A minibinder for the ribonuclease P protein component

This site on the ribonuclease P protein component from Gammaproteobacteria poses a mixed chemical problem. Hydrophobic side chains from a helix and several strands lie among lysines, arginines and exposed backbone, so a binder has to cover a greasy surface without stranding the polar groups around it.

Target sequence: MSRDFNREKRLLTPRQFKAVFDSPSGKLPGRNVLLLVRENGLPHPRIGLVIGKKSVKLAVERNRIKRQLRETFRLHQMELTGWDIVVISRKGLADLDSPELARQFAKLWRRLSRTPPQAASNPEQGKPAHA

Starting binder, 69 residues: SSEYSEEDKELLREHVEDMREDEPDFRKIYDAHKAGDEAEVERLIEKALEEDPDSEFPQVYLMLRVLDQ

The predicted pose of the binder on its target:
Amino acid sequence: MSRDFNREKRLLTPRQFKAVFDSPSGKLPGRNVLLLVRENGLPHPRIGLVIGKKSVKLAVERNRIKRQLRETFRLHQMELTGWDIVVISRKGLADLDSPELARQFAKLWRRLSRTPPQAASNPEQGKPAHA
Amino acid sequence: SSEYSEEDKELLREHVEDMREDEPDFRKIYDAHKAGDEAEVERLIEKALEEDPDSEFPQVYLMLRVLDQ
Repeated sequence: MSRDFNREKRLLTPRQFKAVFDSPSGKLPGRNVLLLVRENGLPHPRIGLVIGKKSVKLAVERNRIKRQLRETFRLHQMELTGWDIVVISRKGLADLDSPELARQFAKLWRRLSRTPPQAASNPEQGKPAHA
Repeated sequence: SSEYSEEDKELLREHVEDMREDEPDFRKIYDAHKAGDEAEVERLIEKALEEDPDSEFPQVYLMLRVLDQ
């Protein structure tokens, strides 16, 4: 099991994205983002990003934001075990500098690790993700 | 679906409309979906991912599906 941010943790298949959008376990608003989340029953989290051009006009800024999301996700991944996560940008996200992005995303990951889902867990999961 | 607030749906709509306006290849996906042609949607999404593995077309298409429920 790799701790690096690799393809397994960057990619949700189209079917897995569909499950998150159709039946999210929770929705967490953050600073200029929205998270859709669903328990996945896996020994690791997965993350997908939607950083739209209307929310973040400049490509260099979209890449900066994605880098901060992936880096903070990688640092918190043990706390996020069992979550599939879709991050959706809102307007204003590029106004935050990188230290502020890192602080806001770290808060978001911590909130997710402590927020119980409303839907029943898959019985095969065993234990919830550790906070 | 039933858990999306109006604010959530407006955000999804903004992403769908932005991509439809700016991306001709997504516009084809949008039109195929509205015509009920799911096989064509799948083909176009696969094509987009072959050209750009980081394409966000699949995720925005799923937003469109949520909005049409």

The structures and outcomes here are computed rather than measured, with each effect on binding inferred from a model of the complex and an assessment of its interface. Each trial modifies the current lead, initially the starting design. Residues belong to the binder unless identified as the target's.

Trial 1. D8L is predicted to weaken binding greatly. D8, in helix 1, lies against target K27 and L34, and the variant has no reliable bound pose. Leucine might suit the hydrophobic neighbour, but an acid is probably the better partner for the lysine.

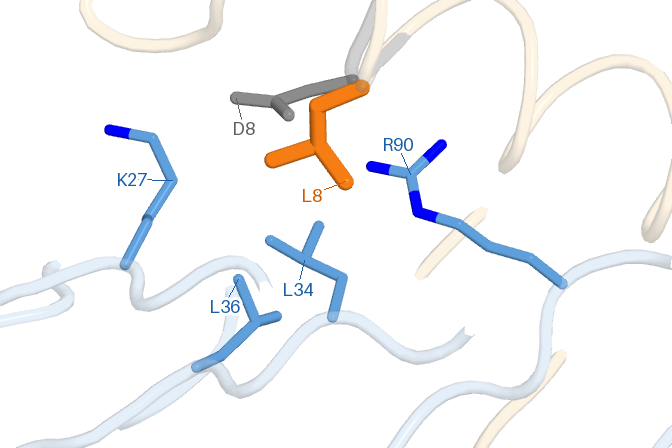
D8L overlaid on the earlier pose near target K27, L34, L36 and R90, with the old side chain gray, the new one orange and target residues blue. These views use one predicted model apiece and draw its polar contacts as dashes; the text follows the consensus of the predictions, so the two can differ.

Trial 2. With M63Y, predicted affinity falls sharply. M63 reaches from helix 4 into a hydrophobic patch formed by target F21, V50 and I88. The variant cannot be placed with confidence, perhaps because a rigid ring cannot follow that surface as flexible methionine does.

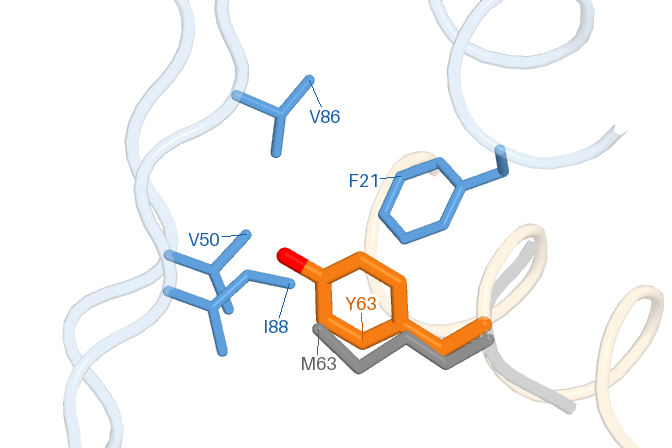
M63Y overlaid on the earlier pose, with target F21, V50 and I88.

Trial 3. D54L brings a large fall in predicted affinity. D54 sits in a loop with no consistent target contact, yet the variant loses a well-defined pose. The contacts do not explain this result.

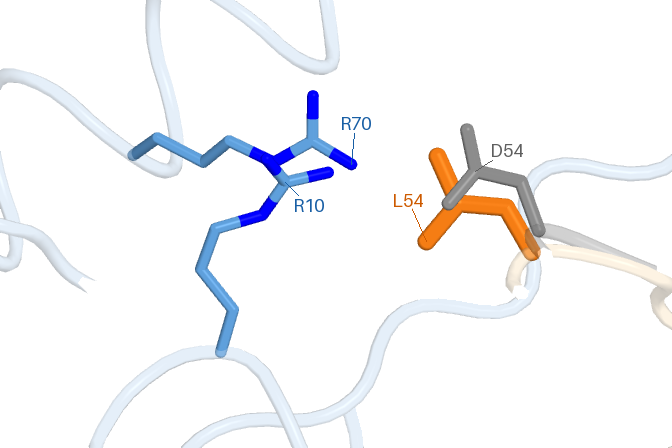
D54L overlaid on the earlier pose, with target R10 and R70.

Trial 4. Y4M+H15T+E56W+V66R is predicted to weaken binding severely. In the current lead, Y4, H15 and E56 hydrogen-bond to the backbone of target F21, S89 and I51, respectively. E56 also forms a salt bridge with target K66, and V66 rests on target F21. No dependable pose remains, and the blame cannot be divided among the replacements.

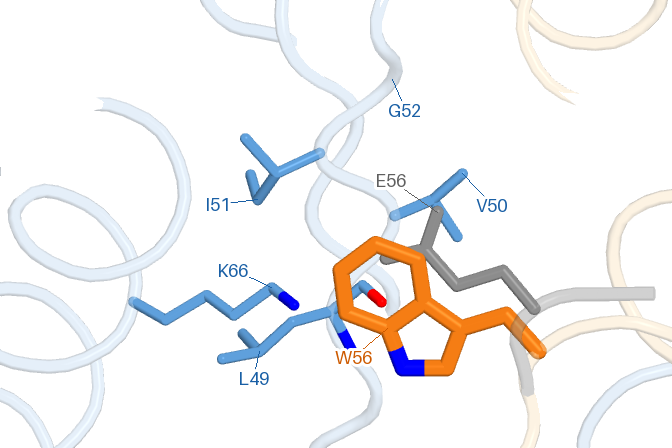
E56W with target V50, I51 and K66.

Trial 5. Predicted affinity falls steeply with L11P. The leucine nestles against target L34, I88 and R90, whereas the variant's placement is uncertain. Proline offers less hydrophobic reach and probably distorts helix 1 as well.

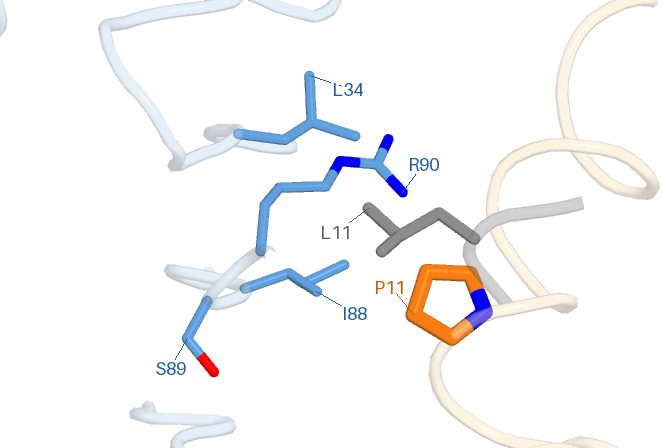
L11P with target L34, I88 and R90.

Trial 6. M63L is predicted to weaken binding greatly. Leucine is hydrophobic like the methionine that covers target F21, V50 and I88, but the variant finds no convincing pose. Since leucine is shorter and branched, shape seems to matter here beyond simple greasiness.

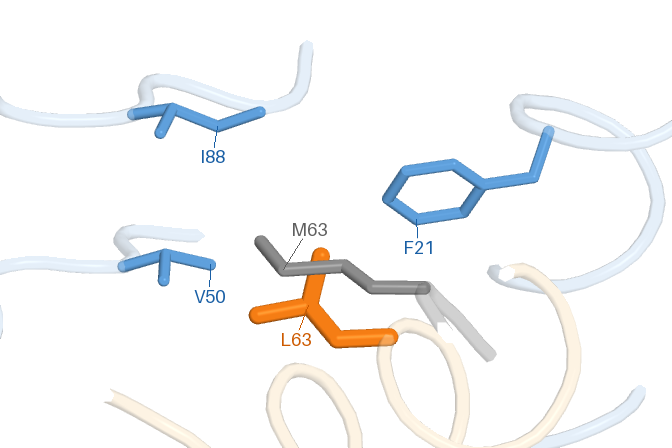
M63L with target F21, V50 and I88.

Trial 7. With D22T, predicted affinity rises, and the variant becomes the current lead. Aspartate and threonine alike only graze target K53 from helix 1, so the contacts offer no clear reason for the gain.

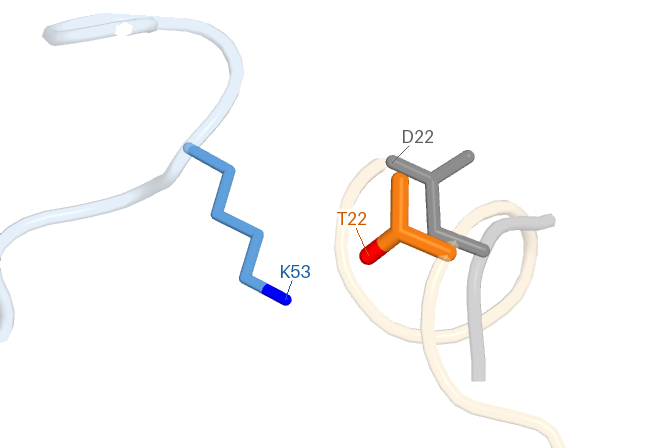
D22T beside target K53.

Trial 8. S2K+D8L+E23D+M63F makes predicted affinity fall sharply. The original residues meet target P24, K27, K53 and the hydrophobic patch, respectively, with E23 forming a salt bridge. The variant has no trustworthy pose. D8L was damaging alone and may be enough to account for this, so the set says little about the others.

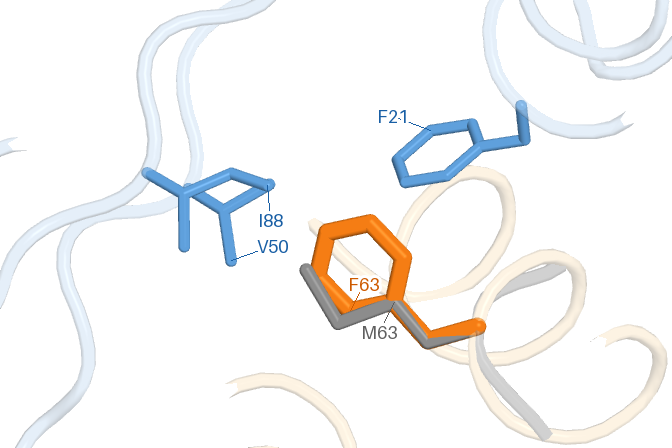
M63F overlaid on the earlier pose, with target F21, V50 and I88.

Trial 9. E3F is predicted to strengthen binding and joins D22T in the current lead. E3, in the N-terminal loop, offered only a backbone hydrogen bond to target K27. F3 keeps that bond and lies across target P24, G26 and K27, and the extra buried surface plausibly explains the gain. Elsewhere, D8 acquires a salt bridge to target K27, and binder L49 meets target P14.

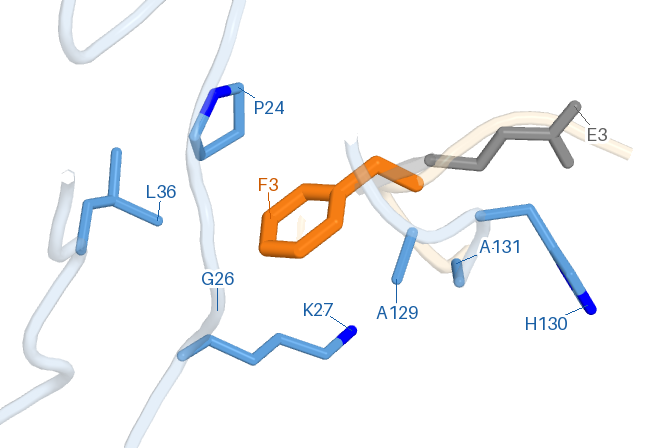
E3F with target P24, G26, K27 and L36.

Trial 10. For L12I+P58D+V66L+Q69A, predicted affinity falls far below that of the current lead. P58 rests on target P14, while L12, V66 and Q69 only brush target I88, F21 and D22, respectively. The variant cannot be positioned reliably. Putting a charge against the target's proline could be costly, but no replacement is isolated.

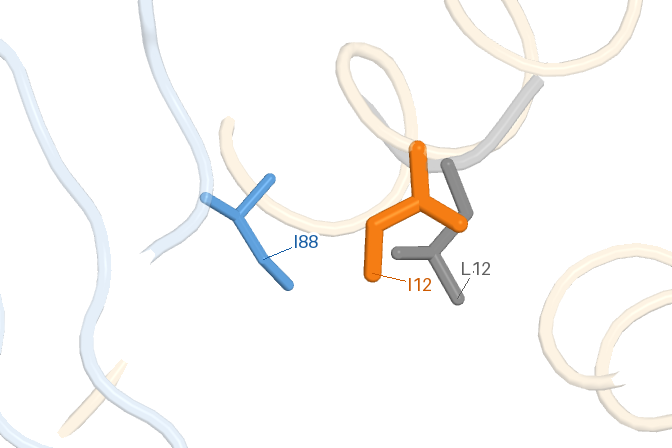
L12I overlaid on the earlier pose, with target I88.

Trial 11. S1M+D8I+H15Y+L62G is predicted to weaken binding greatly, and the pose shifts. Position 8 trades its salt bridge with target K27 for contact with target F21 and L36. Y15 lies along target V50, I51 and G52, without the histidine's hydrogen bond to target S89. G62 gives up the leucine's contacts with target F17, K18 and F21, while position 1 stays unengaged. F3 also loses much of its hold, so the new contacts apparently fail to repay those lost.

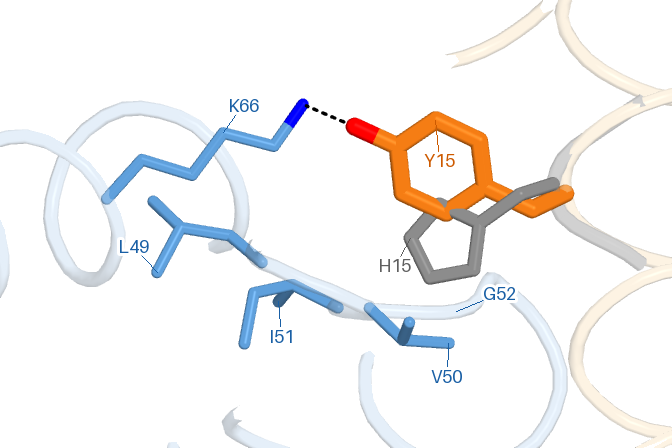
H15Y with target V50, I51 and G52, the old binder overlaid on the new pose.

Trial 12. Predicted affinity falls heavily with L11E+Q59L+V60L+R65F, and no clear pose emerges. L11E puts a charge where leucine met target L34 and I88. Q59L removes the amide from a residue that hydrogen-bonds to the backbone of target L49. Either could be costly, but neither is separable from the changes at V60, which skims target V50, and R65, which lies near target K18.

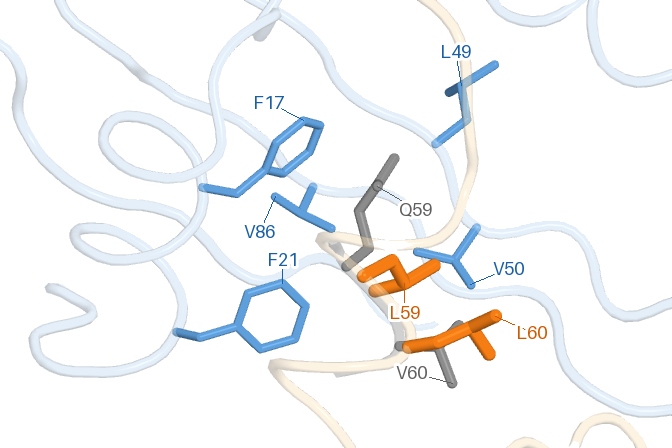
Q59L+V60L overlaid on the earlier pose, with target F17, F21, L49 and V50.

Trial 13. Y4A is predicted to weaken binding by a wide margin. The tyrosine leans on target L36 and hydrogen-bonds to the backbone of target F21, and alanine does neither. Although new contacts appear elsewhere, neighbouring F3 lets go of target G26 and K27, suggesting that Y4 also positions the N-terminal loop.

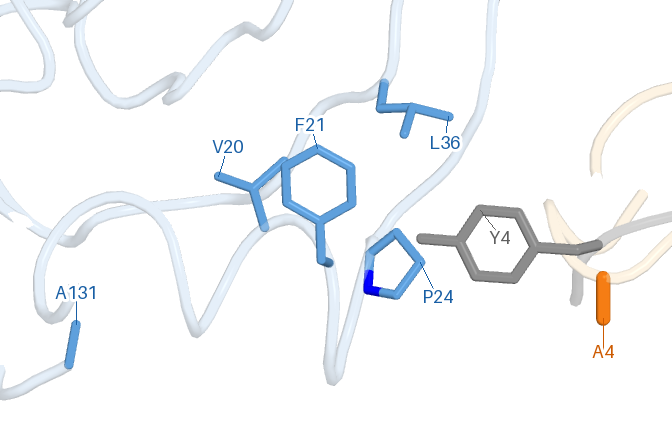
Y4A with target F21, P24 and L36.

Trial 14. With M63W, predicted affinity falls sharply. Tryptophan still touches target F21, V50 and I88, so the contact partners alone do not explain the loss. Taken with tyrosine and leucine, it suggests that this patch prefers a slender, unbranched side chain.

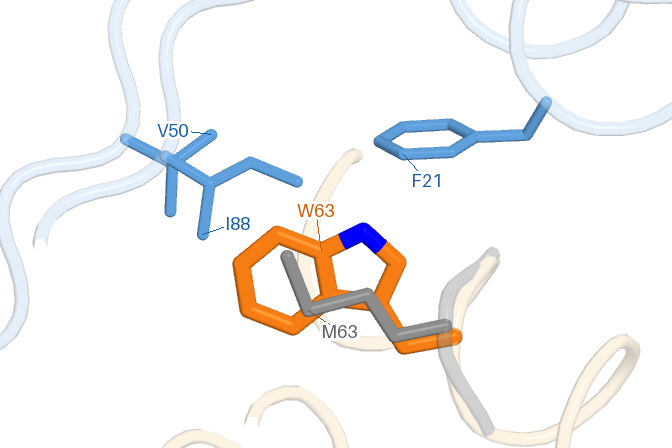
M63W with target F21, V50 and I88.

Trial 15. E56V is predicted to weaken binding. From helix 4, the glutamate touches target V50, hydrogen-bonds to the backbone of target I51 and pairs with target K66. Short, uncharged valine keeps none of this. Q59 also loses its hydrogen bond to target L49, so E56 may help seat this part of the helix.

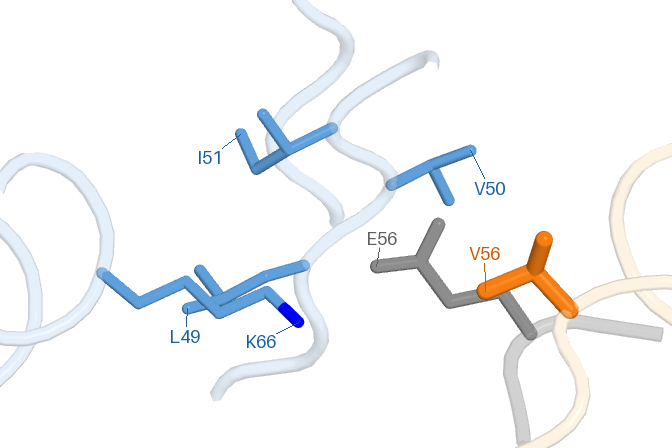
E56V with target L49, V50, I51 and K66.

Trial 16. Predicted affinity falls with R65P. The replacement removes a positive charge close to target K18 and leaves only a glancing contact with target D22. Any electrostatic relief is probably outweighed by proline disturbing helix 4. Consistent with that, Q59 parts from target F21, and binder L49 from target P14.

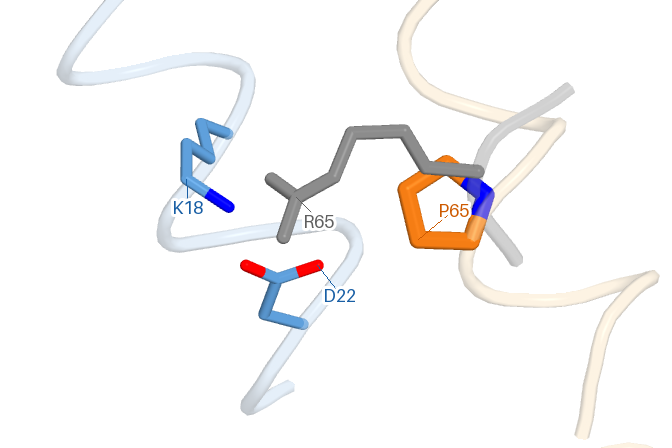
R65P with target K18 and D22.

Trial 17. E7D+L12Y+D54G+L62Q is predicted to strengthen binding, and all four replacements enter the current lead. Where binder L12 only brushed target I88, Y12 settles against target F21 and I88. Q62 retains the leucine's contacts with target F17, K18 and F21. Position 7 loses a marginal contact with target R90, and position 54 loses the salt bridge it had by now formed with target R10. Fuller coverage of the hydrophobic patch by Y12 is a plausible explanation, but it is not tested alone.

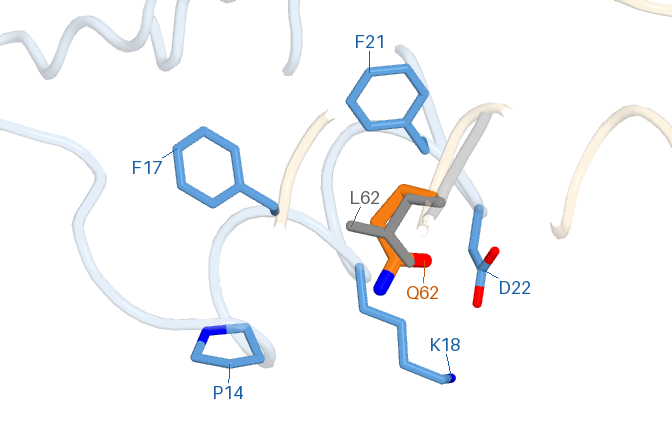
L62Q with target F17, K18 and F21.

Trial 18. D68N leaves predicted affinity about the same and is not kept. Neither side chain engages the target consistently from this end of helix 4, which fits the lack of effect.

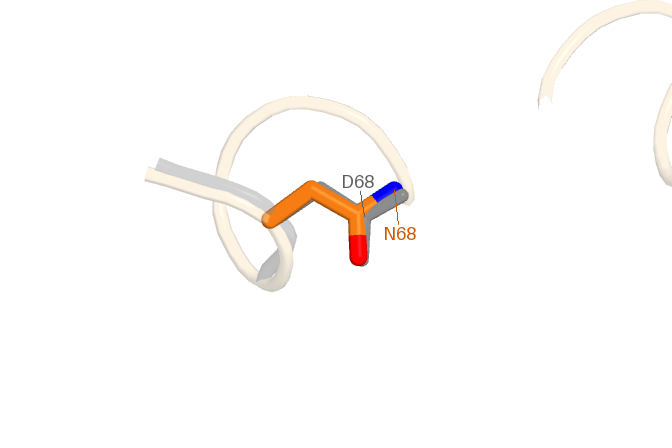
D68N, with no target residue close enough to draw.

Trial 19. With G54D, predicted affinity is essentially unchanged, so the current lead keeps glycine. Aspartate restores the salt bridge to target R10, but the pairing seems to add little, perhaps because water solvates both charges nearly as well.

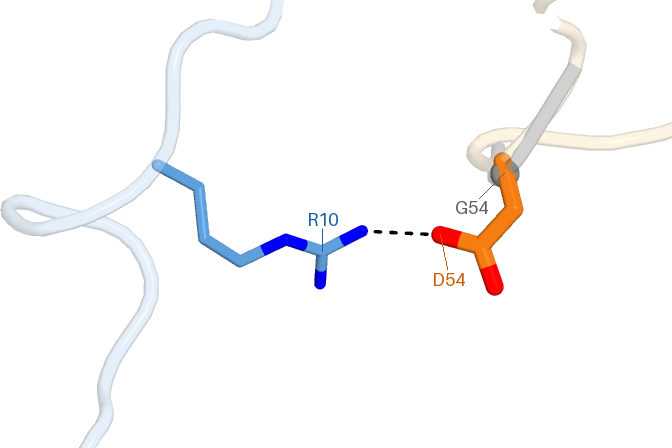
G54D beside target R10.

The best design overall comes from trial 17 and carries E3F+E7D+L12Y+D22T+D54G+L62Q. Its interface is modelled with confidence, and its predicted affinity is far above that of the start.

Final sequence: SSFYSEDDKELYREHVEDMRETEPDFRKIYDAHKAGDEAEVERLIEKALEEDPGSEFPQVYQMLRVLDQ

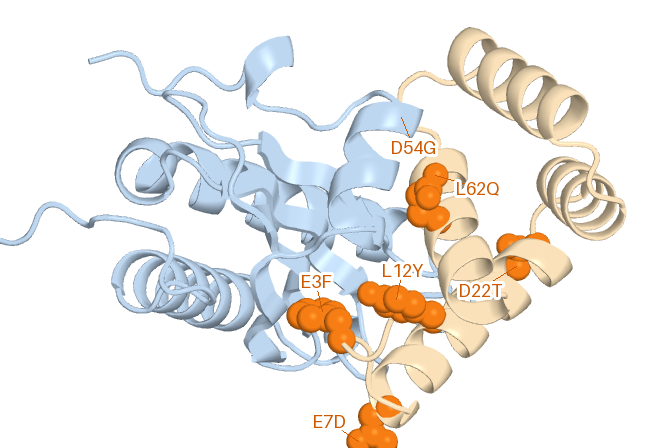
The final complex, with the target pale blue, the binder pale orange and side chains that differ from the start as orange spheres.

The predictions favor a binder that closely covers target F21, V50 and I88, with methionine at 63 and leucine at 11 extending the contact to target L34. Tyrosine at 12 and glutamine at 62 fit this arrangement, though their support comes only from a combined trial. In the N-terminal loop, they favor phenylalanine at 3 against target P24, G26 and K27, and tyrosine at 4 against target L36 and the backbone of target F21.

Around that core, the models prefer acids at 8 and 56, facing target K27 and K66, and threonine over aspartate at 22 for reasons that remain unclear. H15 and Q59 supply hydrogen bonds to the target's backbone and look worth keeping, although neither is varied alone. The predictions argue against branched or aromatic side chains at 63, proline at helical positions 11 and 65, truncating Y4, and replacing the acids at 8 and 56 with hydrophobic residues. At 54 they accept glycine or aspartate and disfavor leucine.